The target was rhamnose mutarotase from sordariomyceta: MWAKPSSETGSAGAAVDDSNNNAPSSPRSPAHARRDSAVRNPGRRFAQIVKLRPEHIAEYEKAHAAVWPEVLQQIRACNIQDYSIYHDKDSGILFASFKYVGYDYAGDMEKMRENPKVREWWQMTDGWQESLVPGAKSSESGSPPWWKEVKEVFYNP

The starting binder was a nanobody (VHH), numbered sequentially along its chain: QVQLQESGGGLVQAGGSLRLSCAASGSISSILYTGWYRQAPGKEREFVAGIFRFGIESYADSVKGRFTISRDNAKNTVYLQMNSLKPEDTAVYYCAVQLRPKGSLGVYSPEAFDYWGQGTQVTVSS

Backbone model:
């Protein structure tokens, strides 16, 4: 589980380029124009890190330039938005963030893990990464999580 | 439970080409990654190239642009096309497979591979 606190299963940071598909919501959404004052699900923000092994940078970038459609569909279906992954080559850190806008995080993450295409994706990406969580075995097992959750220390909407 | 048979090695002059084959049999549906390694006398075994079952390829810097890895799924065979061969490419070439990621090891680590072939000799004369 890429952003779940320690007890639940996670997903790999699979999405690339989808950050361009996460344009801010229109403040005048027609379906809820009358909900005048509250037009957004507040959601939960997640931030997480893992190491990218330097010999695998090219493979990682190539895969994320064309993420499999089935993986992208599952991410959307599991209520994940604004999914970005950044790489700092000097530290080797992959930094991911996303917003979860669903209501059953544990259930959505289980659906992610049940998808065979997501599991195949994780088998590939796990091999390029080194987890920062002691005892982590894989994105699929998720206990402990493969991506290390990091604390949000400042947010300005 | 996976058997690997390399073929295609031999003697070739510098600048020439060879194509190595790695035929897999047994429980092959579980293979995640197939790699080629080489070992020259007195040297450590080094990664050459590899391919995930979904087609993403990797190459050592020393062979990029000269070697191409590919897969024929109908024959369960992975190929290494070696062009512009140099005497430094002389080695025993080994095929190996991984069934799953090894979280503490990189994909290129020899310890990450579950099954190995017996090797095929490539000799590049100057």
């Amino acid at each position: 589980m890429w952003a779940k606190p320690s007890s639940e299963t996670g997903s790999a940071g699979a999405a690339v380029d989808d950050s361009n598909n996460n344009a801010p919501s229109s403040p005048r959404s027609p379906a809820h124009a009358r909900r005048d004052s509250a037009v957004r699900n507040p959601g939960r923000r997640f931030a997480q890190i893992v190491k990218l092994r330097p010999e695998h940078i090219a493979e990682y970038e190539k895969a994320h330039a064309a993420v499999w459609p089935e993986v992208l569909q599952q991410i959307r279906a599991c209520n994940i938005q604004d999914y970005s992954i950044y790489h700092d080559k000097d530290s080797g850190i992959l930094f991911a963030s996303f917003k979860y806008v669903g209501y059953d995080y544990a259930g959505d993450m289980e659906k992610m893990r049940e998808n065979p295409k997501v599991r195949e994706w994780w088998q590939m990406t796990d091999g390029w990464q080194e987890s920062l969580v002691p005892g982590a075995k894989s994105s699929e097992s998720g206990s402990p999580p493969w991506w290390k959750e990091v604390k949000e220390v400042f947010y300005n909407p | 439970q996976v058997q690997l048979q390399e073929s295609g090695g031999g003697l070739v002059q510098a600048g020439g080409s060879l194509r190595l084959s790695c035929a897999a049999s047994g429980s092959i549906s579980s293979i995640l990654y197939t790699g080629w390694y080489r070992q020259a006398p007195g040297k450590e075994r080094e990664f050459v190239a590899g391919i995930f079952r979904f087609g993403i390829e990797s190459y050592a810097d020393s062979v990029k642009g000269r070697f191409t890895i590919s897969r024929d799924n109908a024959k369960n065979t992975v190929y290494l096309q070696m062009n512009s061969l140099k005497p430094e490419d002389t080695a025993v070439y080994y095929c190996a497979v991984q069934l799953r990621p090894k979280g503490s090891l990189g994909v290129y680590s020899p310890e990450a591979f579950d099954y190995w072939g017996q090797g095929t000799q490539v000799t590049v004369s100057s």

All structures and effects on binding here were computed, not measured, with each verdict reflecting how a structure predictor rated the interface.

## Mutant 1: R53E+F54L

With R53E+F54L, the mutant scored below its parent, the starting design. These changes reversed a charge in the binder's CDR2 loop and replaced the neighbouring aromatic ring with a smaller, aliphatic side chain. Neither design could be placed reliably on the target, so no contacts explained the difference.

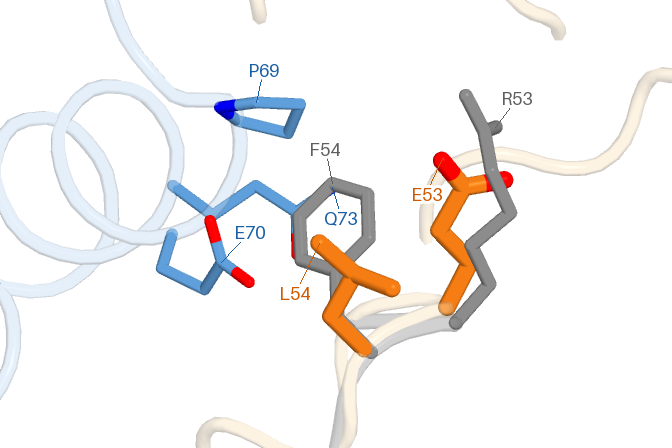
R53E+F54L with the old binder laid onto the new pose, showing old side chains in gray, new ones in orange, and target Pro69, Glu70 and Gln73 in blue. The close-ups each come from a single predicted structure, whose polar contacts are dashed; a bond that most other predictions lack is treated as absent in the text.

## Mutant 2: L32E+I56Y

L32E+I56Y weakened predicted binding. A hydrophobic CDR1 residue became acidic, while CDR2 gained an aromatic ring with a hydroxyl group. The binder's position remained uncertain, and the two effects could not be separated.

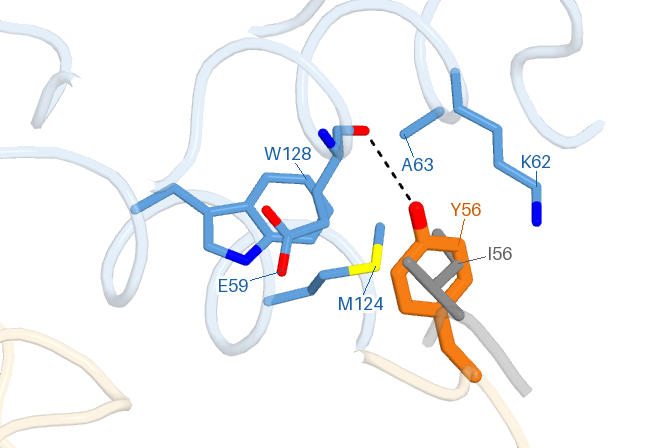
I56Y with target Glu59, Lys62, Ala63, Met124 and Trp128.

## Mutant 3: V107P

V107P, in CDR3, was predicted to be harmful. Proline restricts the backbone and removes its amide hydrogen, which may have suited this loop poorly, but there was no dependable pose against which to check that idea.

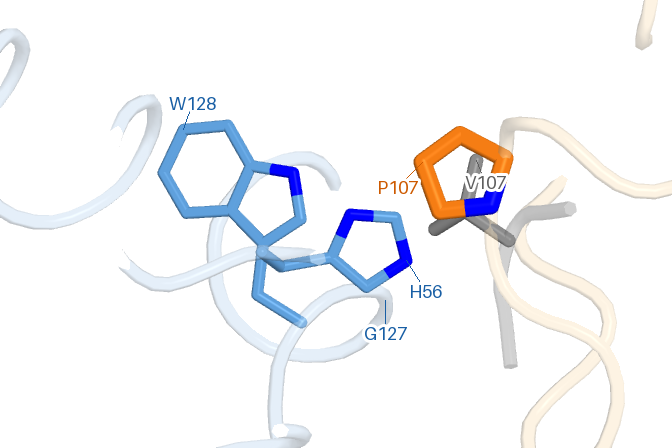
V107P with target His56, Gly127 and Trp128.

## Mutant 4: F54G

The modelled interface deteriorated with F54G. Glycine removed the CDR2 ring and allowed more backbone freedom. Either could have mattered, since the binding geometry was still unresolved.

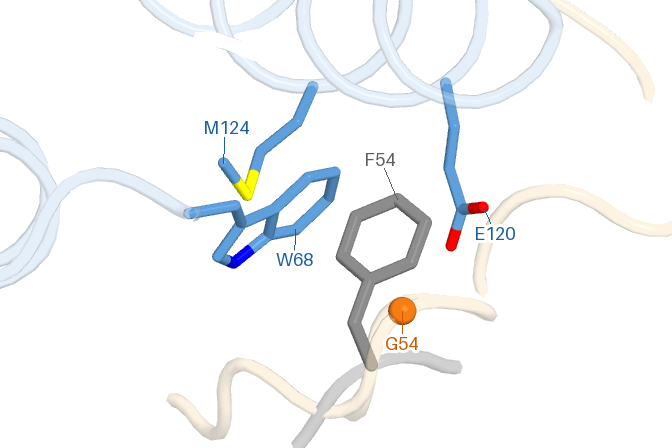
F54G with target Trp68, Glu120 and Met124.

## Mutant 5: L32P+F52W+S104R

The combination L32P+F52W+S104R scored below the parent. It put a proline in CDR1, a larger ring in CDR2 and a positive charge in CDR3. No credible pose emerged, and no single change could be blamed.

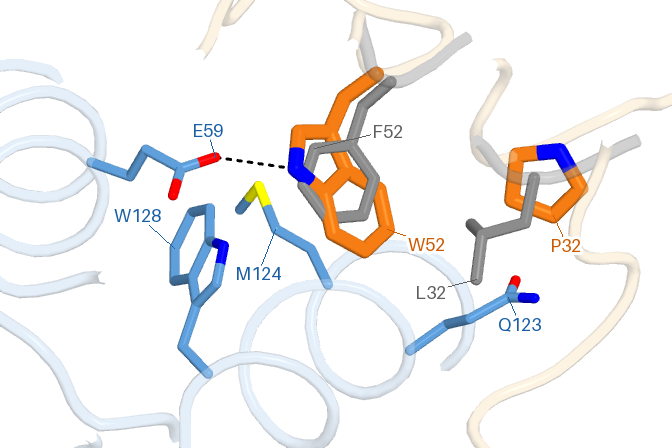
L32P+F52W with target Glu59, Gln123, Met124 and Trp128.

## Mutant 6: R53N

Predicted binding was weaker with R53N, which exchanged the long, positive CDR2 side chain for a short, neutral amide. Both mutants lacking the binder's Arg53 had now fared worse, although their uncertain placement left the reason open.

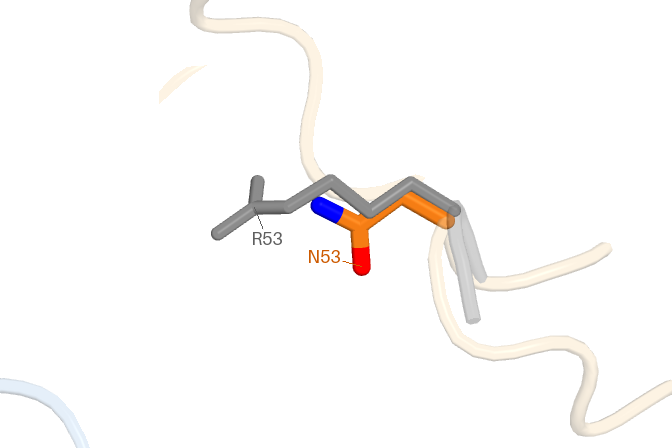
R53N with the old binder laid onto the new pose and no target residue near enough to draw.

## Mutant 7: F54G+S58T+Y108W

Together, F54G+S58T+Y108W were predicted to be harmful. CDR2 lost a ring and gained a methyl group, while a CDR3 aromatic grew larger. F54G had been unfavourable alone, but its share here was unknown, as were the contacts. The starting design remained the parent.

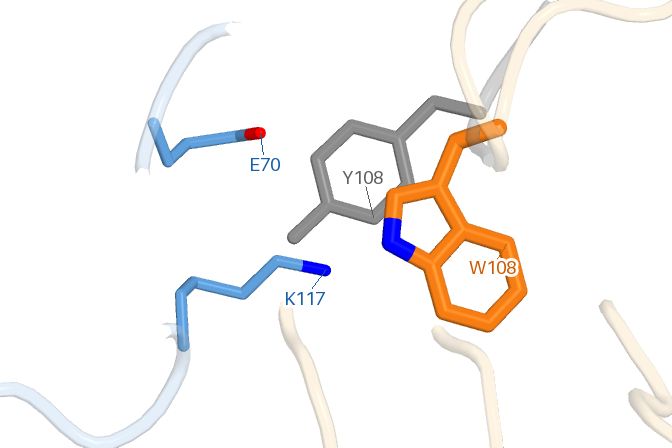
Y108W with target Glu70 and Lys117, the old binder laid onto the new pose.

## Mutant 8: Y108R

The modelled interface improved with Y108R, and this mutant became the parent. For the first time, the binder had a well-defined place on the target. Its new Arg108, in CDR3, lay against target Glu55 and His56 and formed a salt bridge with Glu59 on a target helix. A flexible, positive side chain plausibly suited this acidic patch better than a neutral ring.

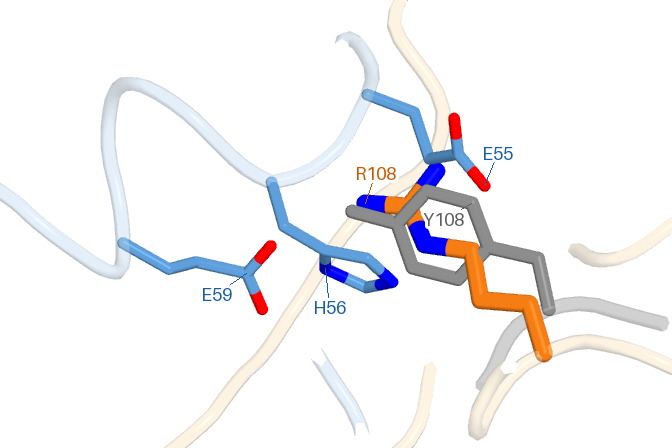
Y108R with target Glu55, His56 and Glu59.

## Mutant 9: I56F+L105Y+V107A

I56F+L105Y+V107A made predicted binding much stronger, and all three changes were carried forward. In CDR2, Ile56 had rested against target Met124. Phe56 kept that contact and also reached target Glu59, Lys62, Ala63 and Trp128, its broad ring apparently filling space between helical segments. Next door, binder Glu57 gained a backbone hydrogen bond to target Lys62.

Less happened in CDR3. Tyr105 only grazed target Arg53, as leucine had, and brushed Gly127. Ala107 preserved valine's packing and backbone-to-backbone hydrogen bond with target Gly127. Meanwhile, binder Phe52 lost contact with target Trp128, and binder Ser104 lost a backbone hydrogen bond to target Arg53. The contacts changed most around Phe56, but this mutant did not isolate its contribution.

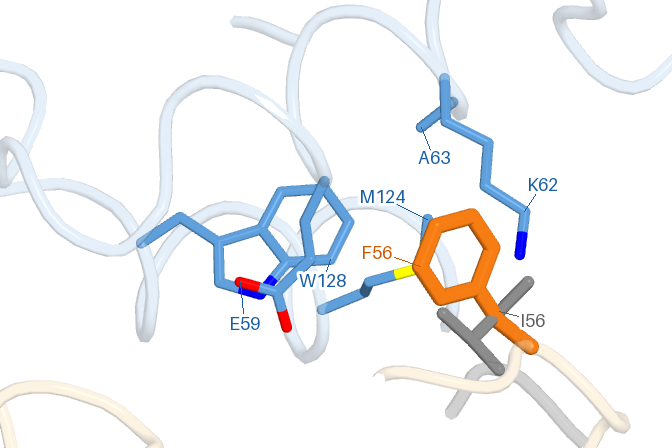
I56F with target Glu59, Lys62, Ala63, Met124 and Trp128.

## Mutant 10: P101A

P101A was predicted to be harmless but offered no gain, so the parent stayed. In CDR3, Pro101 had sat against target Gln123 and Asp126, whereas alanine reached only Gln123. Neither the rigid ring nor the Asp126 contact seemed essential.

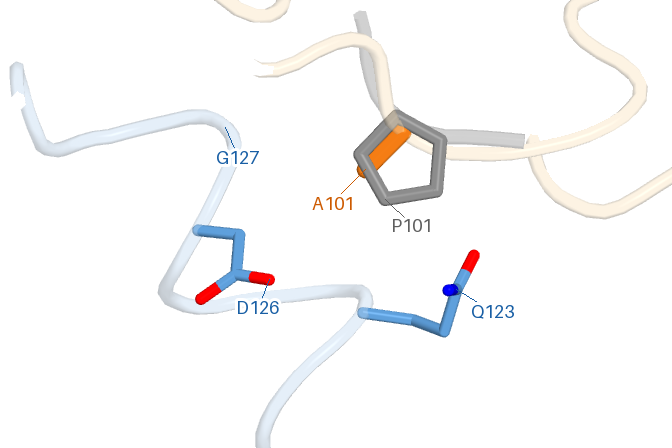
P101A with target Gln123, Asp126 and Gly127.

## Mutant 11: G103I

G103I scored below the parent and was dropped. This CDR3 glycine had only skimmed target Arg53, Lys137 and Trp146. Isoleucine pressed against the latter two and made a backbone hydrogen bond to Arg53, while binder Ala107 gained one to target His56. The added contacts did not explain the decline; perhaps a bulky, branched residue strained the loop.

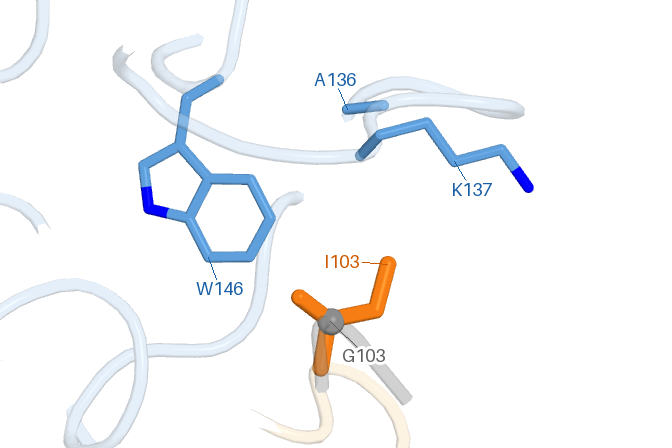
G103I with target Ala136, Lys137 and Trp146.

## Mutant 12: F54S

F54S left predicted binding about the same and was not kept. In CDR2, Phe54 had contacted target Trp68, Glu120 and Met124. Serine retained Trp68, lost Met124 and made a backbone hydrogen bond to Glu120, while binder Phe52 regained target Trp128. These gains may have offset the missing ring. Glycine had been unfavourable here, though in a different parent.

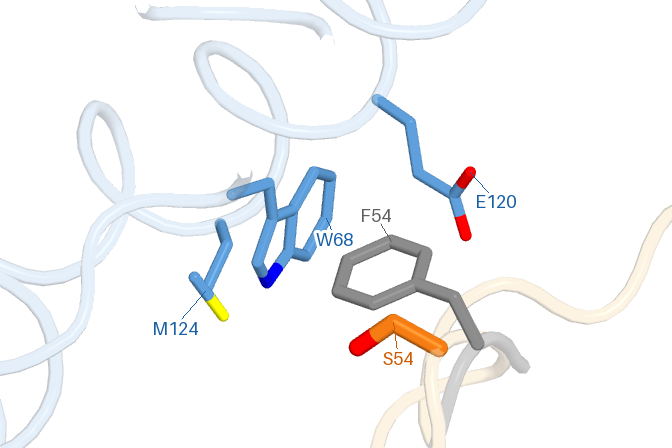
F54S with target Trp68, Glu120 and Met124.

## Mutant 13: R108Y

With the reversion R108Y, the modelled interface deteriorated sharply. Tyrosine lay against target Glu55, His56 and Glu59, but offered Glu59 a hydrogen bond in place of arginine's salt bridge. New backbone hydrogen bonds, from binder Gly103 to target Arg53 and binder Ala107 to target His56, did not compensate. Together with mutant 8, this suggested that the patch rewarded positive charge more than packing. Arg108 stayed.

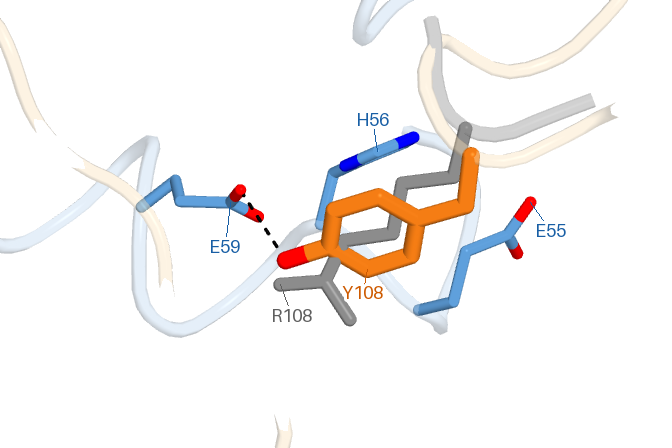
R108Y with target Glu55, His56 and Glu59.

## Mutant 14: G103S+S104E

G103S+S104E was predicted to be helpful, and this CDR3 pair was carried forward. Ser103 settled against target loop residues Lys137 and Trp146, which glycine had scarcely reached. Glu104 kept a marginal contact with target Arg53 and added another with Lys137. Its negative charge may have complemented those basic residues, although no salt bridge appeared.

Binder Ala107 also gained the backbone hydrogen bond to target His56, but so had the unfavourable mutants 11 and 13. Serine at 103 possibly supplied contact without isoleucine's bulk; neither change, however, was tested alone.

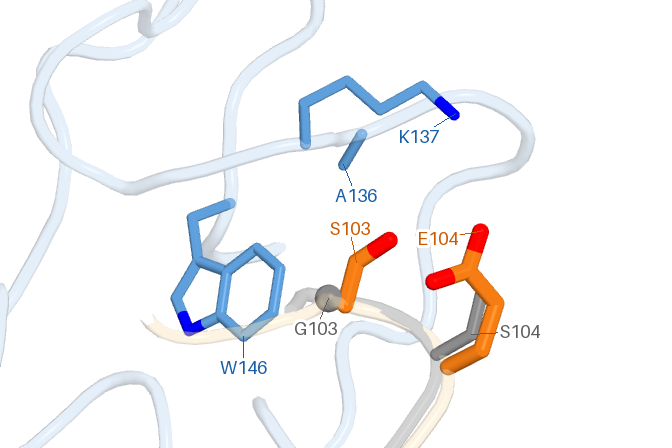
G103S+S104E with target Ala136, Lys137 and Trp146.

## Mutant 15: F52M+E57D+P101S

F52M+E57D+P101S scored far below the parent. Previously, binder Phe52 had leaned on target Met124, Glu57 had made a backbone hydrogen bond to target Lys62, and Pro101 had met target Gln123 and Asp126. With two rings removed and the acidic side chain shortened, the binder could no longer be placed reliably. The tolerance of P101A hinted at the CDR2 changes, but serine need not behave like alanine.

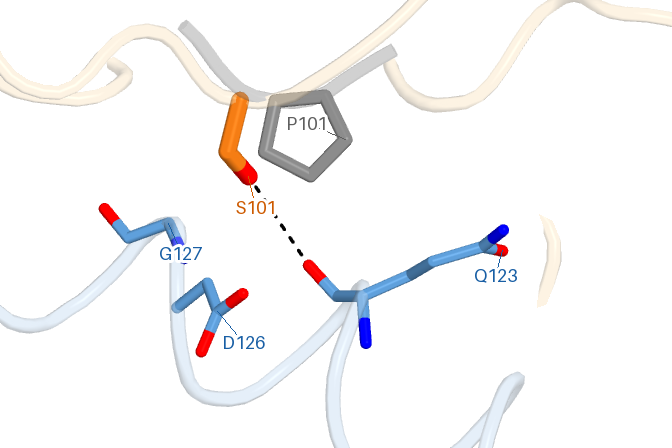
P101S with target Gln123, Asp126 and Gly127.

## Mutant 16: F54P+F56I

Predicted binding was far weaker with F54P+F56I, and the parent was retained. The two CDR2 rings had covered target Met124 and surrounding residues, including Trp68 and Trp128; the mutant had no trustworthy pose. Yet serine had been tolerated at 54, and mutant 8 had docked with Ile56. Proline may have distorted the loop, or losing both rings may have removed too much packing.

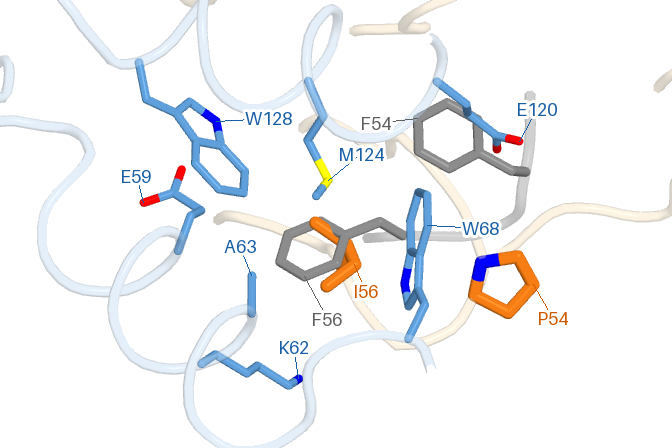
F54P+F56I with target Glu59, Lys62, Ala63, Trp68, Glu120, Met124 and Trp128.

## The final design

Mutant 14 was the best overall. It carried I56F+G103S+S104E+L105Y+V107A+Y108R and scored far above the start, with a confidently predicted interface.

Its sequence was: QVQLQESGGGLVQAGGSLRLSCAASGSISSILYTGWYRQAPGKEREFVAGIFRFGFESYADSVKGRFTISRDNAKNTVYLQMNSLKPEDTAVYYCAVQLRPKSEYGARSPEAFDYWGQGTQVTVSS

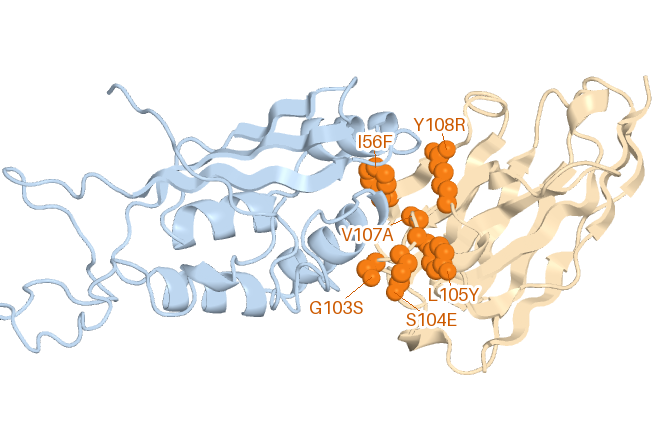
The whole final complex, with the target pale blue, the binder pale orange and side chains that differ from the start as orange spheres.

## What this target wants

The predictions most clearly favoured arginine at binder position 108, paired with target Glu59. They also favoured designs with a hydrophobic CDR2 face, where Phe52, Phe54 and Phe56 gathered around target Met124 and Phe56 extended to Lys62, Ala63 and Trp128. In CDR3, the preferred combination was a small serine at 103 with an acidic 104 near target Lys137, while the backbone of Ala107 bonded to target His56 and Gly127.

Supporting contacts joined binder Leu32 to target Gln123, Glu57 to target Lys62, and Ser58 to target Glu59. There was some latitude at 54, which accepted serine, and at 101, which accepted alanine.

The predictions argued against tyrosine at 108, bulky isoleucine at 103, and the combinations F54P+F56I and F52M+E57D+P101S. Less certain evidence from the starting design also disfavoured glycine at 54, proline at 107 and replacing the binder's Arg53. Overall, they appeared to favour matching charge and shape over simply adding contacts.